The target is a bacterial pyruvate:ferredoxin oxidoreductase core domain-containing protein.

Target sequence: MYEEIQTDDAEILIVAFGSMGRISKTVVRELRDEGINAGLLRPITVWPFPEKRLYTLASRIKKIFVTEMNAGQMLEDVERVVKGNAAIHFYGRPGGVVPIPQELKEEIKRLLGR

Starting minibinder sequence: MYLYRISIYDGIRPLRLILRARNDEDAIRKARENFYDLLEEGAELYLQRDGKPHNSFPNVRRQ

This is the structural model for those sequences.
Amino acid sequence: MYEEIQTDDAEILIVAFGSMGRISKTVVRELRDEGINAGLLRPITVWPFPEKRLYTLASRIKKIFVTEMNAGQMLEDVERVVKGNAAIHFYGRPGGVVPIPQELKEEIKRLLGR
Amino acid sequence: MYLYRISIYDGIRPLRLILRARNDEDAIRKARENFYDLLEEGAELYLQRDGKPHNSFPNVRRQ
């Protein structure tokens, strides 16, 4: 199914699963320590994708950061659900090397214009 | 407003921004706001509009 972390008051939504989902939990905590209200939607399985929940969140959270260890398999699901109602920044890391949290924080701040 | 998918290539991997913009110039402006440092370093932009390949634009670092 899926897990959520601090999405109720989020100004930016991170969508990530697997290894990137684990790292994104740290990213949320560190961004919040810096005063940035990040939230996480973490699908446990990519299929079925939590489309209804993402749709609801994207009605309020207008900046979405999608990150995955491939070229955008989950991104396709996110784009289909969101349909341009929020801006999406995709950060892919194909090649099997999991980034450190700082790398993701820098990309998220880029989407936020900070 | 069109739905743009903007791929930004910095010589290593594509980065992507998906957003709505009025036209190509507006889409490029929004991409520059988010990726100014990469564009200054020579990254290229490739645009899809409404799900179809649309344009590739010259590197904006030389503006």
């Amino acid at each position: 199914m899926y897990e959520e972390i601090q999405t109720d008051d989020a100004e930016i939504l991170i969508v990530a699963f697997g290894s990137m989902g684990r790292i994104s939990k740290t990213v949320v905590r560190e961004l919040r320590d810096e005063g940035i209200n990040a939230g996480l939607l973490r699908p446990i399985t990519v299929w079925p994708f939590p489309e209804k929940r993402l749709y609801t969140l994207a009605s309020r959270i207008k900046k979405i950061f999608v990150t995955e260890m491939n070229a955008g398999q989950m991104l396709e699901d996110v784009e289909r659900v969101v349909k341009g109602n929020a801006a999406i920044h995709f950060y892919g890391r194909p090649g099997g090397v999991v980034p450190i949290p700082q790398e993701l924080k820098e990309e998220i701040k880029r989407l936020l214009g900070r | 407003m069109y739905l743009y998918r903007i791929s930004i290539y910095d010589g290593i991997r594509p980065l992507r921004l998906i957003l709505r913009a009025r036209n190509d110039e507006d889409a490029i402006r929004k991409a520059r706001e988010n990726f100014y440092d990469l564009l200054e370093e020579g990254a290229e932009l490739y645009l899809q509009r409404d799900g179809k390949p649309h344009n590739s634009f010259p590197n904006v670092r030389r503006q």

Every structure and binding effect here is a computed best guess, not a measurement.

The starting binder is the first template, the design to beat. In p.Arg5Lys/p.Leu17Ile/p.Arg20Leu, the outgoing Arg5 forms a salt bridge with target Glu79, Leu17 touches target His89, and Arg20 meets target Gly84 and the Lys83 backbone. Given these swaps, the model expects diminished binding. It finds no reliable placement for the binder, so contacts cannot explain the loss.

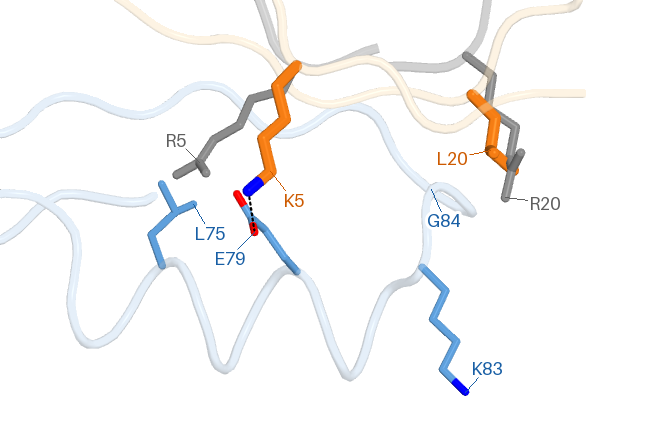
Swaps p.Arg20Leu/p.Arg5Lys, with old side chains gray and new ones orange, beside target Glu79, Lys83 and Gly84 in blue. These views use one predicted model apiece and draw its polar contacts as dashes; the text goes by what most predictions agree on, which may be fewer bonds.

Design p.Leu15Lys/p.Leu17Ile/p.Asn34Arg replaces leucines lying against target Tyr91 and His89, and an asparagine hydrogen-bonded to the backbone of target Arg110. Placed in the template, these swaps shift predicted binding unfavorably. The bound arrangement is uncertain, and no single swap can be blamed.

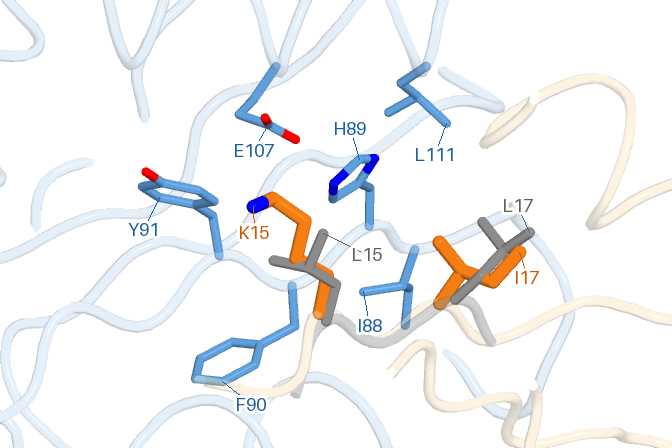
Swaps p.Leu15Lys/p.Leu17Ile, overlaid on the template's pose, near target His89 and Tyr91.

In p.Arg13Pro/p.Leu17Glu/p.Asp37Thr, the old arginine engages target Tyr91 and Glu103, the leucine touches target His89, and the aspartate pairs with target Arg110. If these swaps are made, the binder is predicted to bind worse. No dependable complex emerges, though removing salt bridges and putting charge at a nonpolar contact could both hurt.

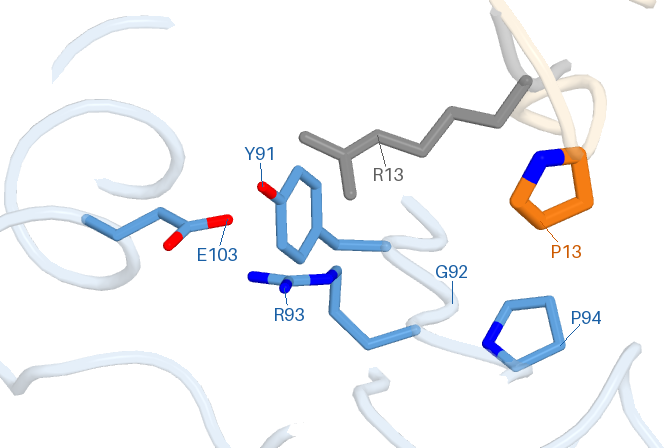
Swap p.Arg13Pro, overlaid on the template's pose, near target Tyr91 and Glu103.

Design p.Ile12Arg/p.Pro14Phe/p.Asn34Phe replaces a loop isoleucine and a second-strand proline, neither with a lasting target contact, and the helix asparagine bonded to target Arg110. Given these swaps, the model expects greatly improved binding, and this becomes the template. Binder Phe14 rests against target Ala71 and Pro94 and pairs its backbone with Gly92. Binder Phe34 covers target His89, Arg110 and Leu111. The rings probably help by burying more surface, despite binder Arg12 sitting near the like charge of target Arg93, but no swap is tested alone.

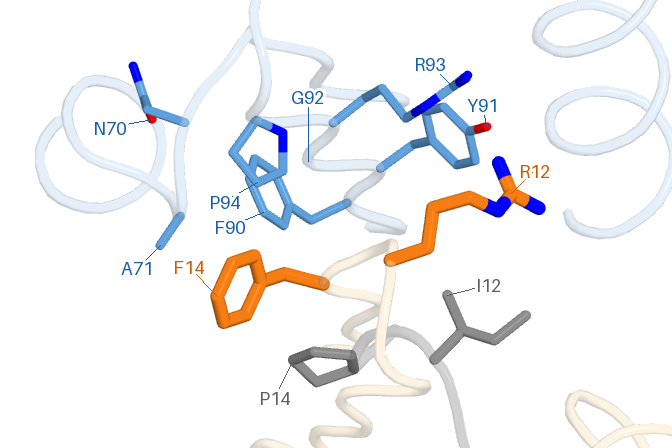
Swaps p.Pro14Phe/p.Ile12Arg beside target Ala71, Gly92, Arg93 and Pro94.

Design p.Arg5Asn/p.Phe14Val/p.Phe34Gln alters the first-strand partner of target Glu79 and both new rings. In the template, these swaps shift predicted binding very unfavorably. Binder Asn5 offers Glu79 only a neutral hydrogen bond, Val14 trades target Ala71 for Phe90, and Gln34 keeps just a backbone hydrogen bond to target Arg110. Lost charge pairing and lost aromatic cover may both contribute.

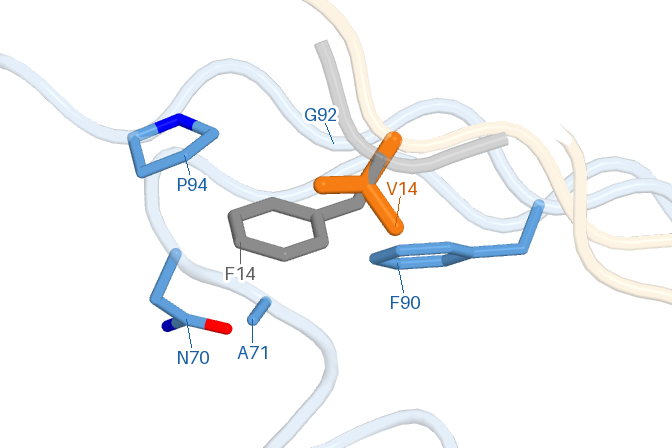
Swap p.Phe14Val among target Ala71, Phe90 and Pro94.

In p.Phe14Trp/p.Phe35Tyr/p.Asp37Asn, the outgoing Phe14 lies on target Ala71 and Pro94, Phe35 grazes target His89 and Arg110, and Asp37 pairs with that arginine. If these swaps are made, the binder is expected to bind about equally well, so the template stays. Binder Trp14 adds target Phe90, Tyr35 remains peripheral, and Asn37 loses the salt bridge. Either these differences matter little or they cancel.

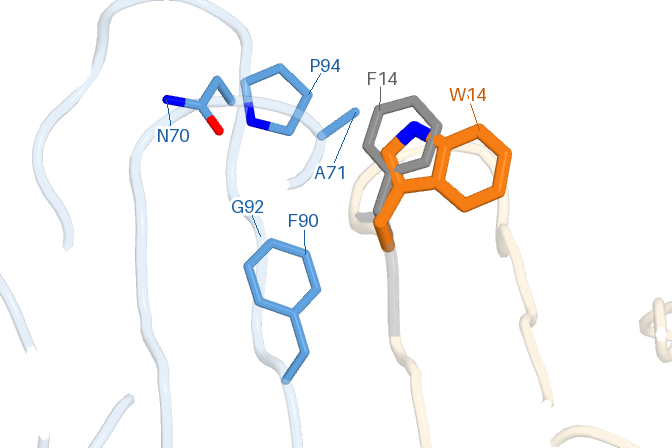
Swap p.Phe14Trp among target Ala71, Phe90 and Pro94.

In p.Arg20Met/p.Ala21Leu/p.Leu45Ile, only the old arginine has a steady contact, a hydrogen bond to the backbone of target Lys83. Given these swaps, the model expects improved binding, and all three enter the template. Binder Met20 lies against target Gly84, while Ile18 gains target Leu75 and Leu19 gains target Ala87. The second strand may sit more snugly. Binder Leu21 and Ile45 stay off the interface, so any effect of theirs is presumably indirect.

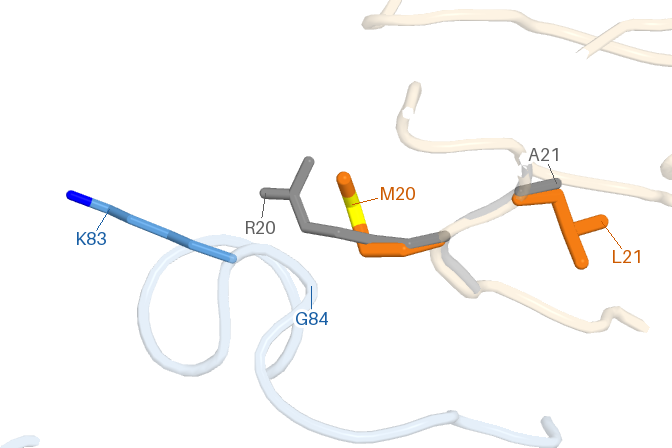
Swaps p.Arg20Met/p.Ala21Leu with target Lys83 and Gly84.

Design p.Arg12Tyr/p.Phe14Tyr/p.Phe34Asn changes the arginine near target Arg93 and the rings over target Pro94 and Leu111. Placed in the template, the swaps move predicted binding unfavorably. Binder Tyr12 only brushes the target, and Tyr14 keeps the old contacts and adds target Phe90. Binder Asn34, however, gives up the ring's packing, and Asp37 parts from target Arg110, suggesting that a looser helix is the cost.

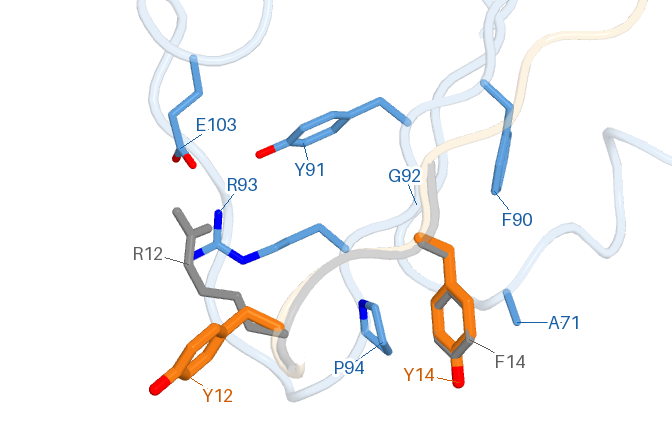
Swaps p.Phe14Tyr/p.Arg12Tyr beside target Ala71, Phe90, Arg93 and Pro94.

In p.Ile18Leu/p.Leu19Glu/p.Asp37Gln, the old isoleucine touches target Leu75, Glu79 and Ile88, the leucine meets target Ala87, and the aspartate pairs with target Arg110. If these swaps are made, the binder is predicted to bind worse. Binder Leu18 misses target Leu75, Glu19 brings a charge to nonpolar Ala87, and Gln37 has no lasting partner. Isoleucine's branching close to the backbone may fit better, though any of the swaps could be responsible.

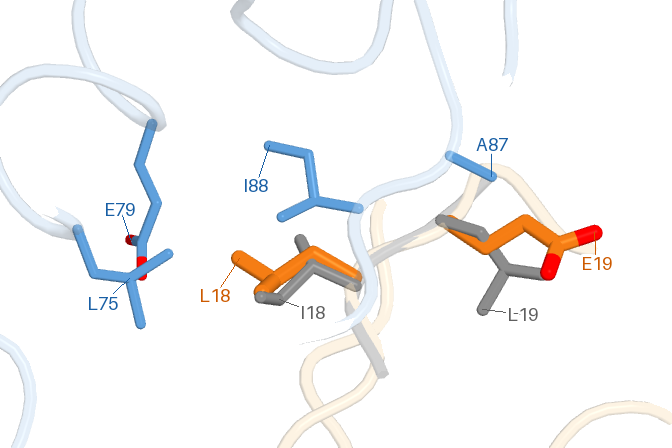
Swaps p.Ile18Leu/p.Leu19Glu beside target Leu75, Glu79, Ala87 and Ile88.

Design p.Phe14Pro/p.Leu15Ser/p.Phe34Val replaces the rings over target Pro94 and Leu111 and the leucine on target Tyr91. Given these swaps, the model expects greatly diminished binding. Binder Pro14 keeps the backbone pairing but loses target Ala71, Ser15 hardly reaches target Tyr91, and Val34 holds only target Arg110. These smaller side chains probably leave too much nonpolar surface uncovered.

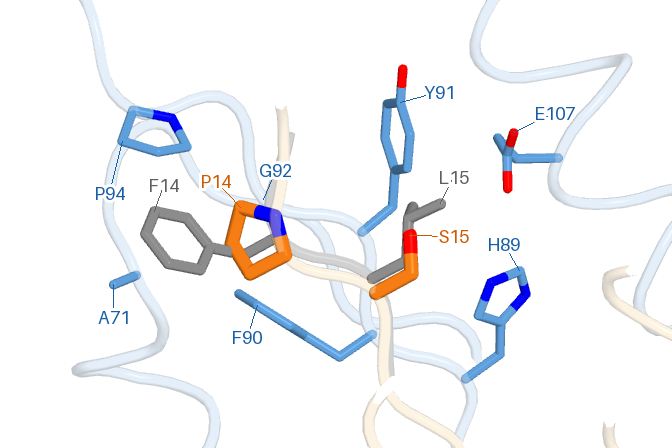
Swaps p.Phe14Pro/p.Leu15Ser beside target Ala71, Phe90, Tyr91 and Pro94.

In p.Arg5Phe/p.Ile18His/p.Phe35Thr, the old arginine pairs with target Glu79, the isoleucine sits among target Leu75, Glu79 and Ile88, and the phenylalanine touches target His89. In the template, these swaps shift predicted binding sharply for the worse. The model cannot settle on a complex, so it is only a guess that Glu79 misses its positive partner and histidine is too polar for this patch.

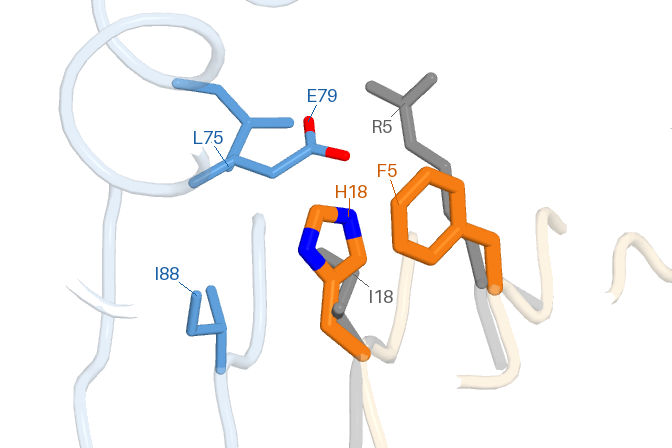
Swaps p.Ile18His/p.Arg5Phe with target Leu75, Glu79 and Ile88.

Design p.Leu3Glu/p.Phe14Tyr/p.Ile18Tyr changes a leucine skimming target Gly84, the ring on target Ala71 and Pro94, and the isoleucine on target Leu75 and Ile88. If these swaps are made, the binder is expected to bind far worse. There is no trustworthy placement to inspect. Since binder Tyr14 keeps its contacts in an earlier design, the bulk of Tyr18 or the charge of Glu3 seems the likelier cause.

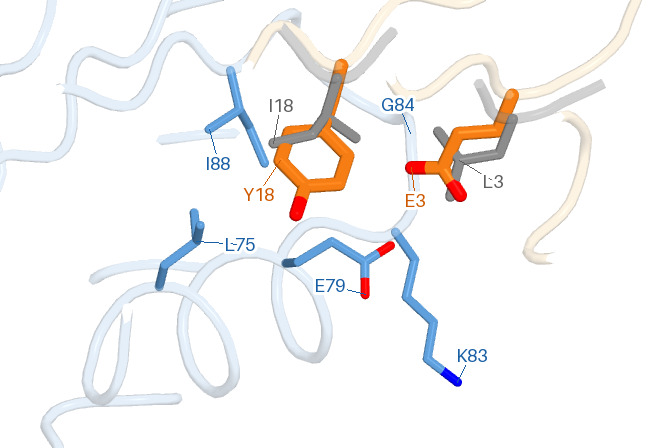
Swaps p.Ile18Tyr/p.Leu3Glu with target Leu75, Glu79, Gly84 and Ile88.

In p.Arg13Tyr/p.Arg16Asp/p.Phe34Tyr, the outgoing Arg13 meets target Tyr91 and Glu107, Arg16 bonds to target Ala71, His89 and Phe90, and Phe34 covers target His89, Arg110 and Leu111. Given these swaps, the model expects essentially unaltered binding, and the template stays. Binder Tyr13 keeps target Tyr91 without the salt bridge, and Asp16 holds only target Phe90, backbone pairing included. Binder Tyr34 retains the ring's packing and adds hydrogen bonds to target His89 and the Leu111 backbone, which may offset the losses.

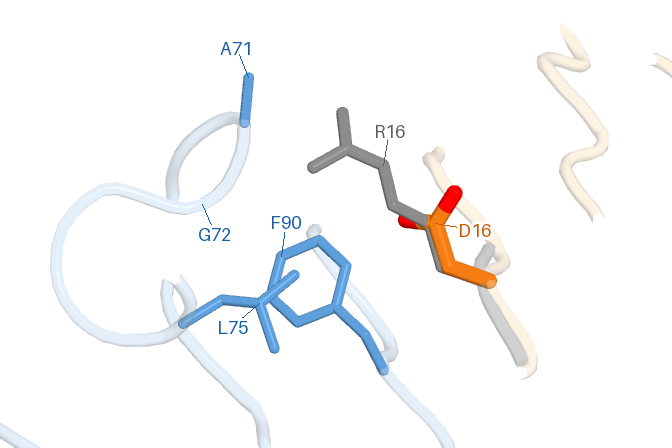
Swap p.Arg16Asp beside target Ala71, Leu75 and Phe90.

Design p.Arg12Gln/p.Met20Gln/p.Phe34Tyr replaces the arginine near target Arg93, the methionine on target Gly84 and the same helix ring. Placed in the template, the swaps shift predicted binding unfavorably. Binder Gln12 makes only glancing contact, and Gln20 still meets Gly84. This time binder Tyr34 misses target Leu111, and Asp37 loses its salt bridge. As Tyr34 also appears in a neutral design, the glutamines may be the cost, or its fit may depend on the accompanying swaps.

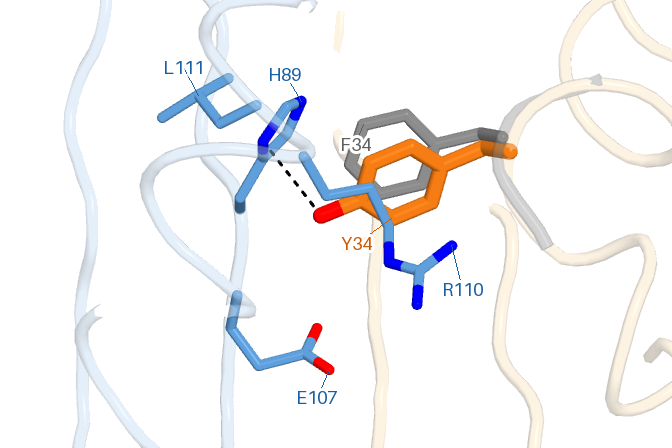
Swap p.Phe34Tyr among target His89, Glu107, Arg110 and Leu111.

Design p.Arg5Lys/p.Ile18Leu/p.Phe34Trp changes the partner of target Glu79, the isoleucine on target Leu75 and Ile88, and the ring over target His89 and Leu111. If these swaps are made, the binder is predicted to bind far worse. Binder Lys5 keeps the salt bridge, but Leu18 again misses Leu75. Binder Trp34 retains the packing but loses its backbone bond to target Arg110, and neighboring Phe35 and Asp37 lose their contacts. The larger ring may displace the helix; even chemically similar swaps can be costly together.

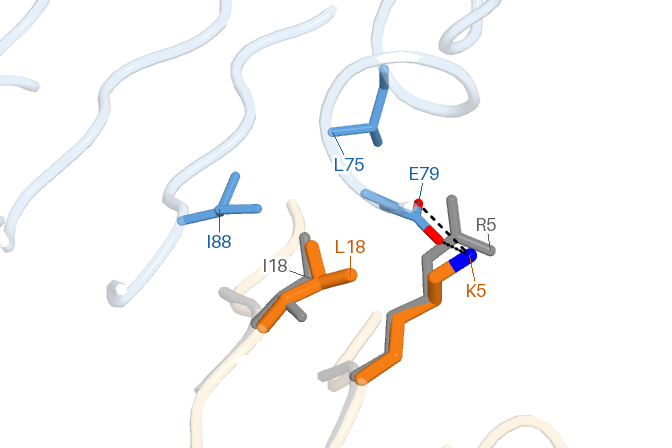
Swaps p.Ile18Leu/p.Arg5Lys beside target Leu75, Glu79 and Ile88.

In p.Leu19Val/p.Glu41Lys/p.His54Pro, the old leucine rests on target Ala87, while the helix glutamate and loop histidine have no lasting target contact. Given these swaps, the model expects improved binding, and this becomes the template. Binder Val19 only grazes Ala87, and Lys41 and Pro54 stay off the interface. Elsewhere, binder Arg12 gains a salt bridge with target Glu103 and Leu15 gains target His89 and Glu107, while Arg16 releases target Ala71. The benefit seems indirect, since the swapped residues' own contacts do not explain it.

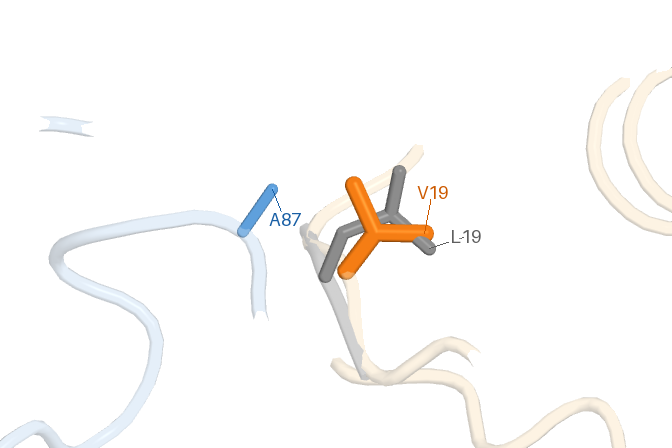
Swap p.Leu19Val beside target Ala87.

The best design overall carries p.Ile12Arg/p.Pro14Phe/p.Leu19Val/p.Arg20Met/p.Ala21Leu/p.Asn34Phe/p.Glu41Lys/p.Leu45Ile/p.His54Pro. Its interface is modelled with confidence, and it is predicted to bind far better than the start.

Final sequence: MYLYRISIYDGRRFLRLIVMLRNDEDAIRKAREFFYDLLEKGAEIYLQRDGKPPNSFPNVRRQ

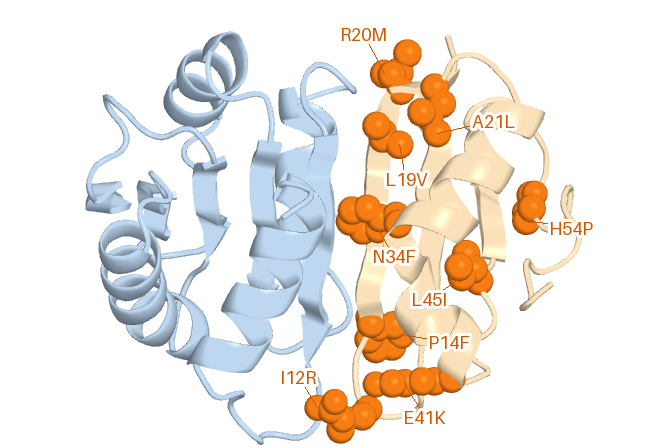
The whole final complex, with the target pale blue, the binder pale orange and side chains that differ from the start as orange spheres.

Against this target, the predictions favor a binder strand whose positions 14, 16 and 18 pair backbone to backbone with target Gly92, Phe90 and Ile88. They favor an aromatic ring at 14 over target Ala71 and Pro94, leucine at 15 on target Tyr91, isoleucine at 18 reaching target Leu75, and methionine at 20 by target Gly84. On the binder's helix, they favor phenylalanine at 34 across target His89, Arg110 and Leu111, with tyrosine tolerated in one setting.

Around this core, the favored design pairs binder Arg5, Arg12, Arg13 and Asp37 with target Glu79, Glu103, Glu107 and Arg110, respectively, although the bridges from 13 and 37 each vanish in a design predicted to bind about as well as its template. The predictions disfavor designs with nonaromatic residues or tryptophan at 34, small residues at 14, polar ones at 15, or any tested replacement of binder Arg5, Leu17 or Ile18. Because the swaps always come in groups, each of these preferences is an inference.